# Side-chain replacements in a minibinder against a NusG-like domain

A loop phenylalanine, contacted by both helices of a 64-residue minibinder, marked the site examined on the target, a bacterial NusG-like N-terminal domain-containing protein. All structures and binding changes described here were computed predictions, not measurements.

Target sequence: MVWYVLYTAARAEKQVAARLEGEGVEAFLPLHKRKRKWSDRIKVIEEPLFRSYVFVKCPEHQLYNLRQIPGVAAIVLYDRRPAKVRDCEIEAIKGFLVYAENREIVSSGDQVQILCGSFENVEGRVLWADNKVASLYIPELGAKICVELVNIKKK

Starting binder sequence: NIERLERMMASYLLLINILTKLVEFLEKKGGSHNLLRFVKMIRRNVKRKLARAKEEHAREVARQ

The two are predicted to dock like this:
């Protein structure tokens, strides 16, 4: 058995994953956590990492029957054949999500704390960030420094 | 409607950053061309959605 990818109707990812599991078919819907301001509080919500896609593990001869599940729109094809994903690749996504939960995604304007080095425990405001580093303004120093994202946490 | 577009744009930017980190993670692990190809395609599609949201936002602001 191999992993395949199903394309789903918009906002049907969680429902399709639940329906697959209810029929005894192993499904994986990668989710990422996001903080959302809701009235008078901040709410943690889980959103699909890949909107409109669900991974499914099944024999290829059963794959086409899954199109009958409500919310499933298509099977993802590469070179006119169902796109195959290996178990190790699914585990890599799972490992990435665990890794990413321990390091919050930062945006311009966020308050962060430095976790190690000469400036350990110093707070700053993110001026900009890319996929590896953030430029921080440090009020205590009156200066801008660049820090790797792995070495800061969002306050 | 402007507020909705701003929330959409923020969501797309966050997702692009996460997907970029996933691409780097998979490249370091020596991952399959299929999964890496898929993730890059998804990121490209989100970038297109962000571009469209930016254009629509600009038009809505101009109507104010």
């Amino acid at each position: 058995m191999v992993w395949y990818v199903l394309y789903t109707a918009a906002r049907a990812e969680k429902q399709v994953a639940a329906r697959l599991e209810g029929e005894g078919v192993e499904a994986f819907l990668p989710l990422h956590k996001r903080k959302r301001k809701w009235s008078d509080r901040i709410k943690v919500i889980e959103e699909p990492l890949f909107r409109s896609y669900v991974f499914v593990k099944c024999p290829e001869h059963q794959l086409y029957n899954l199109r009958q599940i409500p919310g499933v729109a298509a099977i993802v094809l590469y070179d006119r054949r169902p796109a195959k994903v290996r178990d190790c690749e699914i585990e890599a996504i799972k490992g990435f999500l665990v890794y990413a939960e321990n390091r919050e995604i930062v945006s311009s304007g966020d308050q962060v704390q430095i976790l190690c080095g000469s400036f350990e425990n110093v707070e700053g405001r993110v001026l900009w960030a890319d996929n590896k580093v953030a430029s921080l303004y440090i009020p205590e120093l009156g200066a801008k420094i660049c820090v790797e994202l792995v070495n800061i946490k969002k306050k | 409607n402007i507020e909705r577009l701003e929330r959409m744009m923020a969501s797309y930017l966050l997702l692009i950053n996460i997907l970029t980190k996933l691409v780097e993670f998979l490249e370091k692990k020596g991952g399959s061309h299929n999964l890496l190809r898929f993730v890059k395609m998804i990121r490209r599609n989100v970038k297109r959605k962000l571009a469209r949201a930016k254009e629509e936002h600009a038009r809505e602001v101009a109507r104010q």

That phenylalanine, target F50, lay against binder L19 and L22 from the first helix and F38, V39 and I42 from the second. Target L49, Y53 and F96 extended the nonpolar surface, and the loop between the binder's helices lay by target E89. Each variant was made from and compared with the reference, the best design up to that point, initially the starting binder.

1. The G31A+F38V variant was predicted to bind the target about as well as the reference. Binder F38 had rested against target V5, F50 and Y53, with a backbone hydrogen bond to Y78, whereas V38 only grazed target V5, V76 and A83. In the binder's loop, A31 brushed target E89. The binder shifted, bringing its L35 against target V85 and its M41 against target Y53, which may have offset the loss of the ring. Neither replacement was kept.

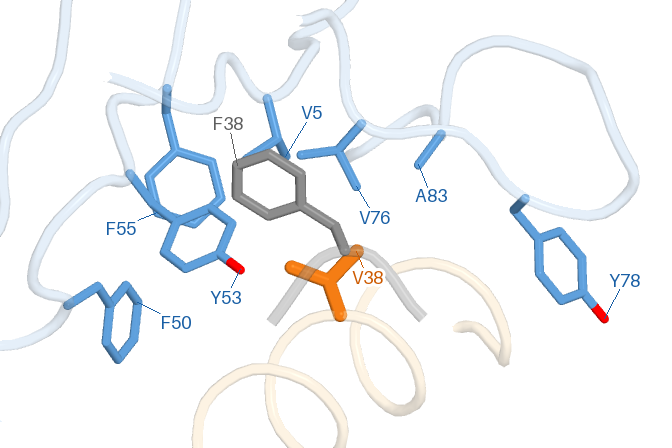
F38V is shown with target residues including V5, F50, Y53 and Y78, with the old side chain gray, the new one orange and the target's residues blue. In every panel, a dashed line is a polar contact in that particular model; the description keeps to bonds found in a majority of the models.

2. The L15Q variant's affinity was estimated to be higher than that of the reference. On the first helix, leucine had contacted target L49, while glutamine lay against target R51, a charged neighbor that plausibly suited an amide better. Elsewhere, binder F25, K29 and L35 gained interactions with target Y99, A92 and E89, respectively, and binder I18, L19 and E24 lost some, so the benefit may not have been purely local. This variant became the reference.

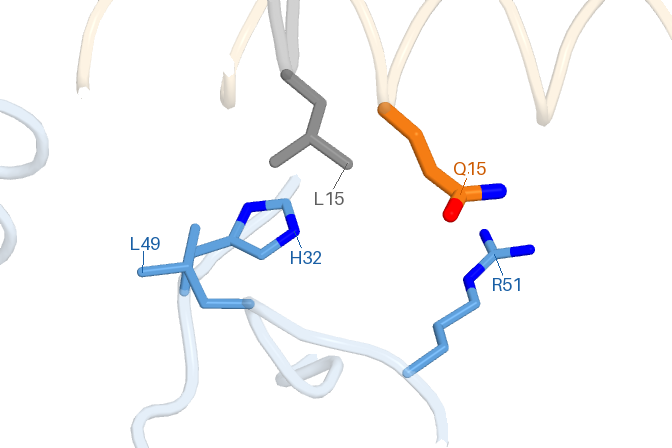
L15Q is shown with target H32, L49 and R51.

3. According to the model, K21D likely had no effect on binding. Both side chains at this first-helix position touched target F96, and aspartate added a salt bridge to target R103, while binder F38 lost contact with target F55. The cost of stripping water from charged groups may have cancelled the benefit of pairing them. K21 was retained.

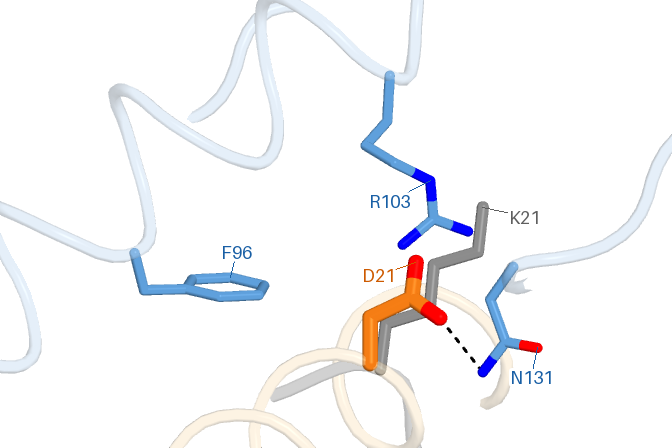
K21D is shown with target F96, R103 and N131.

4. The F25Y variant probably bound about as well as the reference, as modelled. Either ring, projecting from the first helix, lay against G95, F96 and Y99 on a target helix. The added hydroxyl gained no partner, which suggested that the shared aromatic ring did the work at this position. The reference was unchanged.

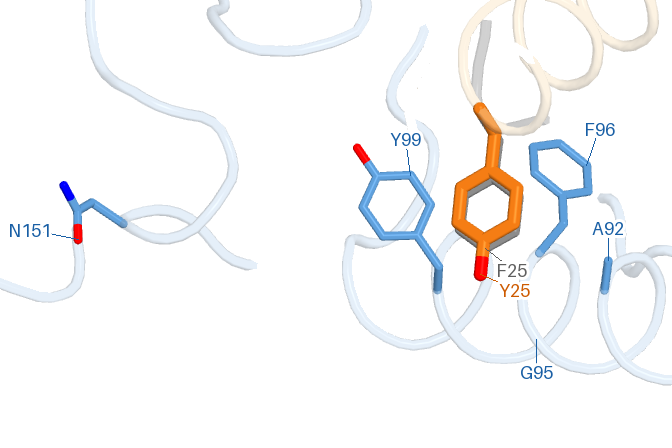
F25Y is shown with target residues including G95, F96 and Y99.

5. The computed affinity of the S32M variant exceeded that of the reference. Serine in the binder's loop had only skimmed target R86 and E89, but methionine settled against C88, E89 and A92 of the target. Its long, flexible side chain presumably covered helical surface that serine was too short to reach. S32M was carried forward.

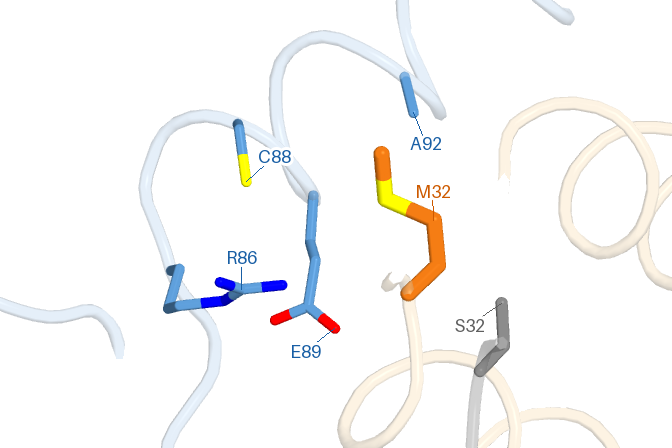
S32M is shown with target R86, C88, E89 and A92.

6. The model indicated that I18N+G31Y likely diminished binding by a large margin. Binder I18, on the first helix, had nestled against target L49 and F96, whereas asparagine made only glancing contact with target H32 and F96. In the loop, Y31 preserved glycine's backbone hydrogen bond to target R86. Placing a polar amide on a nonpolar patch seemed the likelier cause, although the loop may also have missed the flexibility of glycine. Neither replacement was tested alone, and both were discarded.

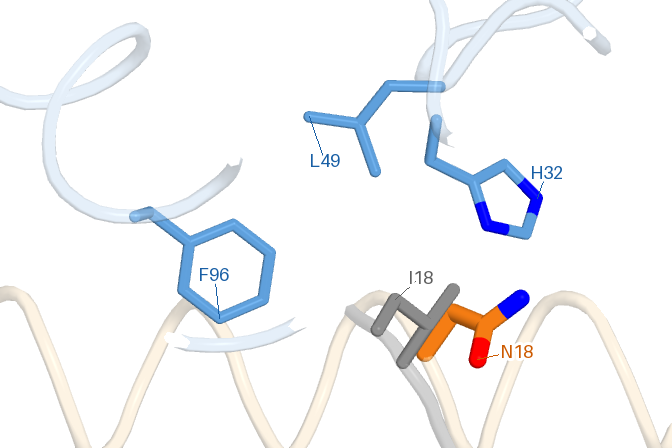
I18N is shown with target H32, L49 and F96.

7. The L14D+I42V variant was predicted to bind better than the reference. On the first helix, L14 had simply leaned on target R34. Aspartate formed a salt bridge with that arginine, contacted target S107 and S108, and hydrogen-bonded to the S108 backbone. On the second helix, the smaller V42 kept isoleucine's contacts with target F50 and Y53. A better match to polar surroundings, an easier fit against the rings, or both could have explained the gain. The two replacements entered the reference together.

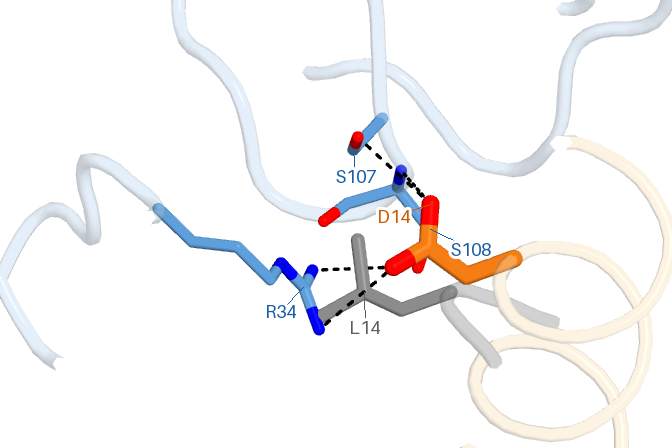
L14D is shown with target R34, S107 and S108.

8. The T20Q variant's affinity was estimated to be close to that of the reference. Neither threonine nor glutamine at this first-helix position engaged the target consistently, so exchanging one polar group for another probably mattered little. Binder D14 lost its hold on target S108 without evident cost. T20Q was not adopted.

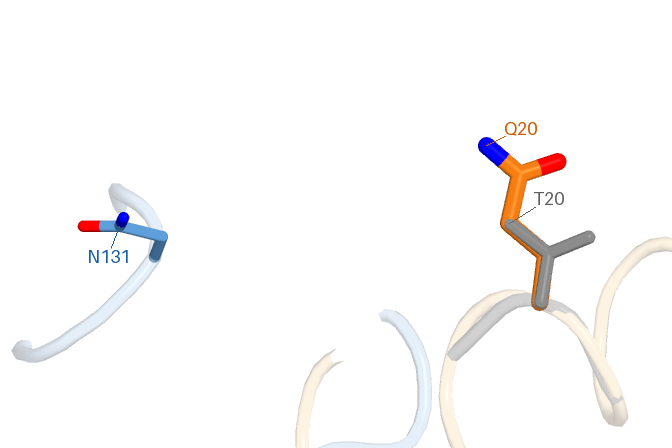
T20Q is shown with target N131.

9. By the model's account, I18T+F38S likely weakened binding. Threonine kept isoleucine's contact with target H32 but gave up target L49 and F96. Serine retained none of the interactions of binder F38 with target V5, F50, Y53, F55 and Y78. The binder also moved, losing contact with target S108 and D130 while its M32 reached target C88. Reduced nonpolar packing on both helices was a plausible cause, but the share of each replacement was unresolved. The reference stood.

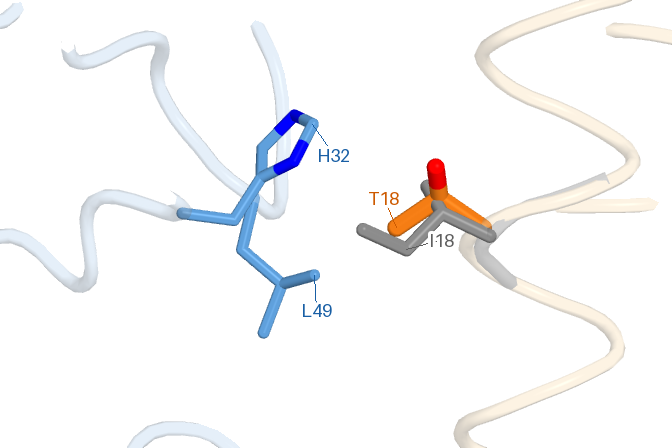
I18T is shown with target H32 and L49, with the old binder laid onto the new pose.

10. The V42M variant was expected to bind less well than the reference. Methionine met the same target residues as valine, F50 and Y53, while binder H33 lost a backbone hydrogen bond to target E89. The longer side chain may have fitted awkwardly against the rings and disturbed the start of the second helix, where the compact, branched valine and isoleucine had been accommodated. V42 was retained.

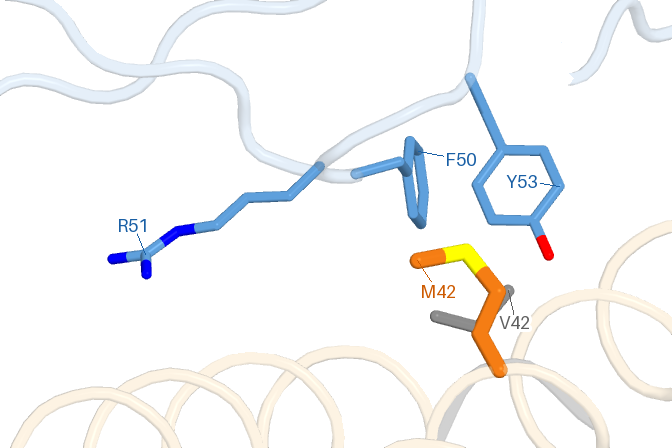
V42M is shown with target F50, R51 and Y53.

11. The computed affinity of the D14N variant was similar to that of the reference. Asparagine lost the salt bridge to target R34, which it now scarcely reached, along with the contacts to target S107 and S108. Binder N17 also parted from target D130. That these losses cost so little argued against the charge of D14 as the main source of the gain in variant 7. D14 stayed in place.

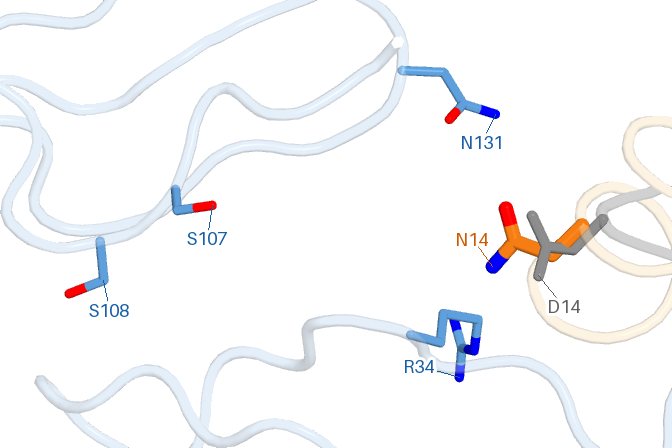
D14N is shown with target R34, S107, S108 and N131.

12. According to the model, D14T likely left binding unchanged. Threonine, like asparagine, only brushed target R34, and the contacts with target S107, S108 and D130 again disappeared. Small polar side chains thus appeared interchangeable here. The gain in variant 7 may have come from removing leucine from polar surroundings, or from I42V. The reference was kept.

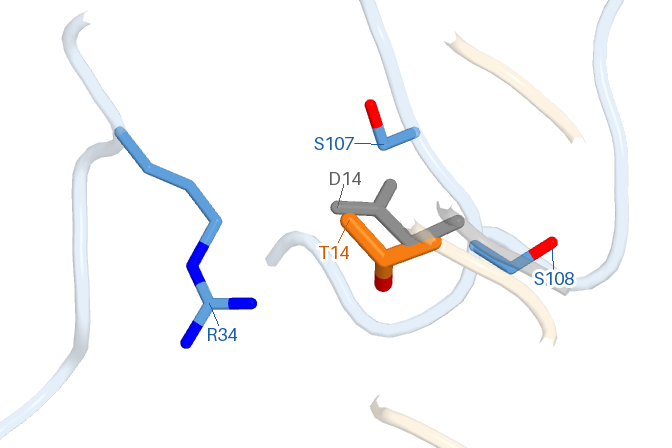
D14T is shown with target R34, S107 and S108.

13. The M32I variant probably bound less well than the reference, as modelled. Binder M32 lay against target E89 in the reference, whereas isoleucine found no lasting contact. Binder D14 and N17 also let go of target S108 and D130, respectively. Together with the serine result, this suggested that the loop position needed reach and flexibility, which a shorter, branched side chain lacked despite being nonpolar. M32 was retained.

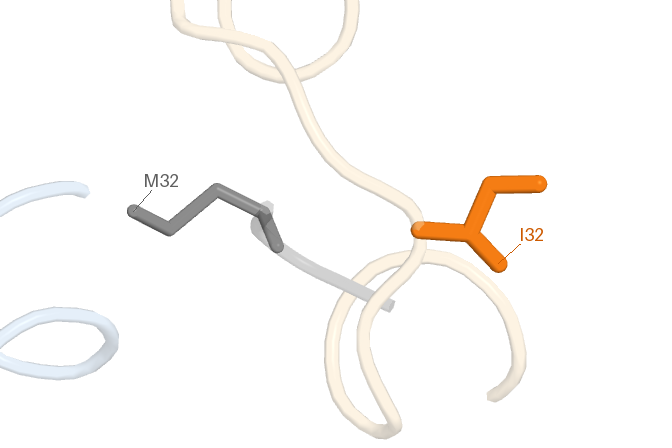
M32I is shown with the old binder laid onto the new pose and no target residue close enough to be drawn.

14. The N17S variant's affinity was estimated to be near that of the reference. Asparagine on the first helix had touched target D130, while the shorter serine did not stay in contact with the target, and binder D14 lost its interactions with target S108. These contacts with target loops apparently contributed little, in line with variants 8, 11 and 12. N17S was not carried forward.

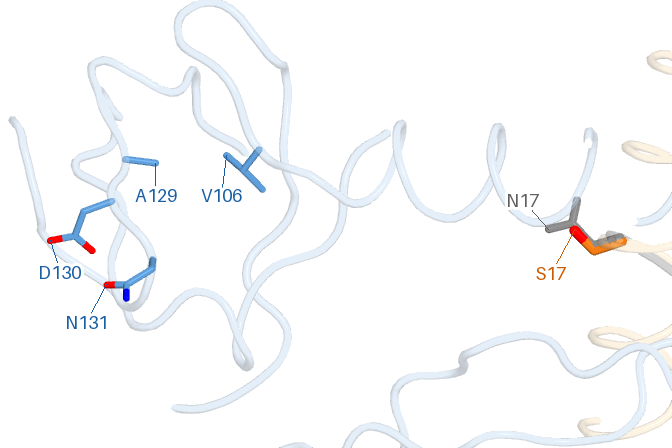
N17S is shown with target V106, A129, D130 and N131.

15. The model suggested that L13F likely made no difference to binding. Leucine and phenylalanine at this first-helix position both rested on target W128. The larger ring reached no further partner, so general nonpolar contact with the tryptophan seemed to serve as well as an aromatic pairing. L13 remained.

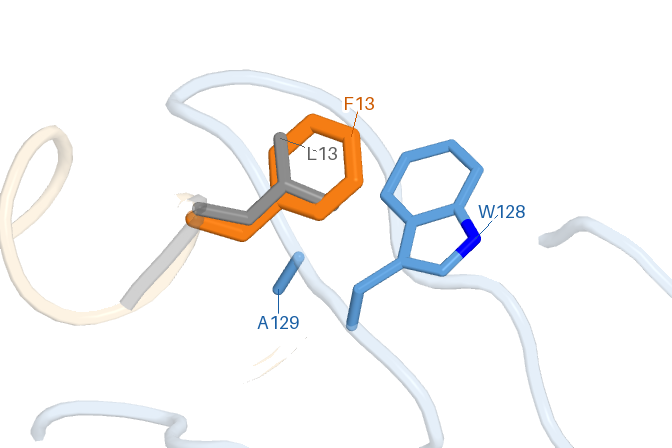
L13F is shown with target W128 and A129.

16. The L19S variant was predicted to bind about as well as the reference. Leucine on the first helix had contacted target F50, and serine made no persistent contact in its place. The contacts did not readily explain this tolerance, although binder L22, F38, V39 and V42 may have covered the ring well enough. The replacement was not kept.

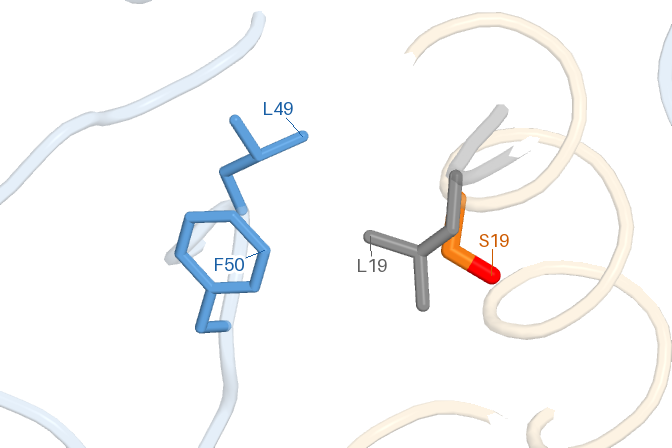
L19S is shown with target L49 and F50.

The best design overall was variant 7, which carried L14D+L15Q+S32M+I42V relative to the start. It was predicted to bind far better than the starting binder, and its interface was modelled with confidence.

Final binder sequence: NIERLERMMASYLDQINILTKLVEFLEKKGGMHNLLRFVKMVRRNVKRKLARAKEEHAREVARQ

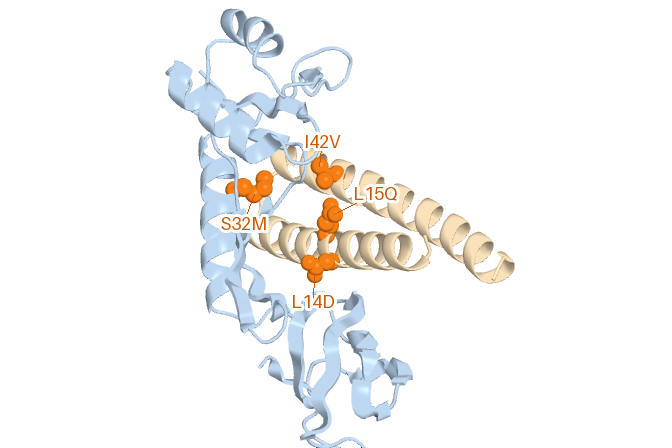
The whole final complex is shown with the target pale blue, the binder pale orange and the side chains that differ from the start as orange spheres.

Overall, the predictions favored a nonpolar core over target L49, F50, Y53 and F96, supplied chiefly by binder I18, L22, F25, F38, V39 and V42, although L22 and V39 were never varied. Within it they supported isoleucine at position 18 and a compact side chain at 42, and accepted either aromatic ring at 25. Around the core they favored glutamine at binder position 15 beside target R51, and a long, flexible methionine at 32 beside target E89. Small polar residues at 14, facing target R34, served about equally with or without a charge, and binder positions 13, 17, 19, 20 and 21 tolerated the replacements tried.

The predictions disfavored methionine at binder position 42 and serine or isoleucine at 32. They also went against polar residues at 18 and serine at 38, although that evidence came only from paired replacements, and valine at 38 was tolerated in a pair that shifted the binder.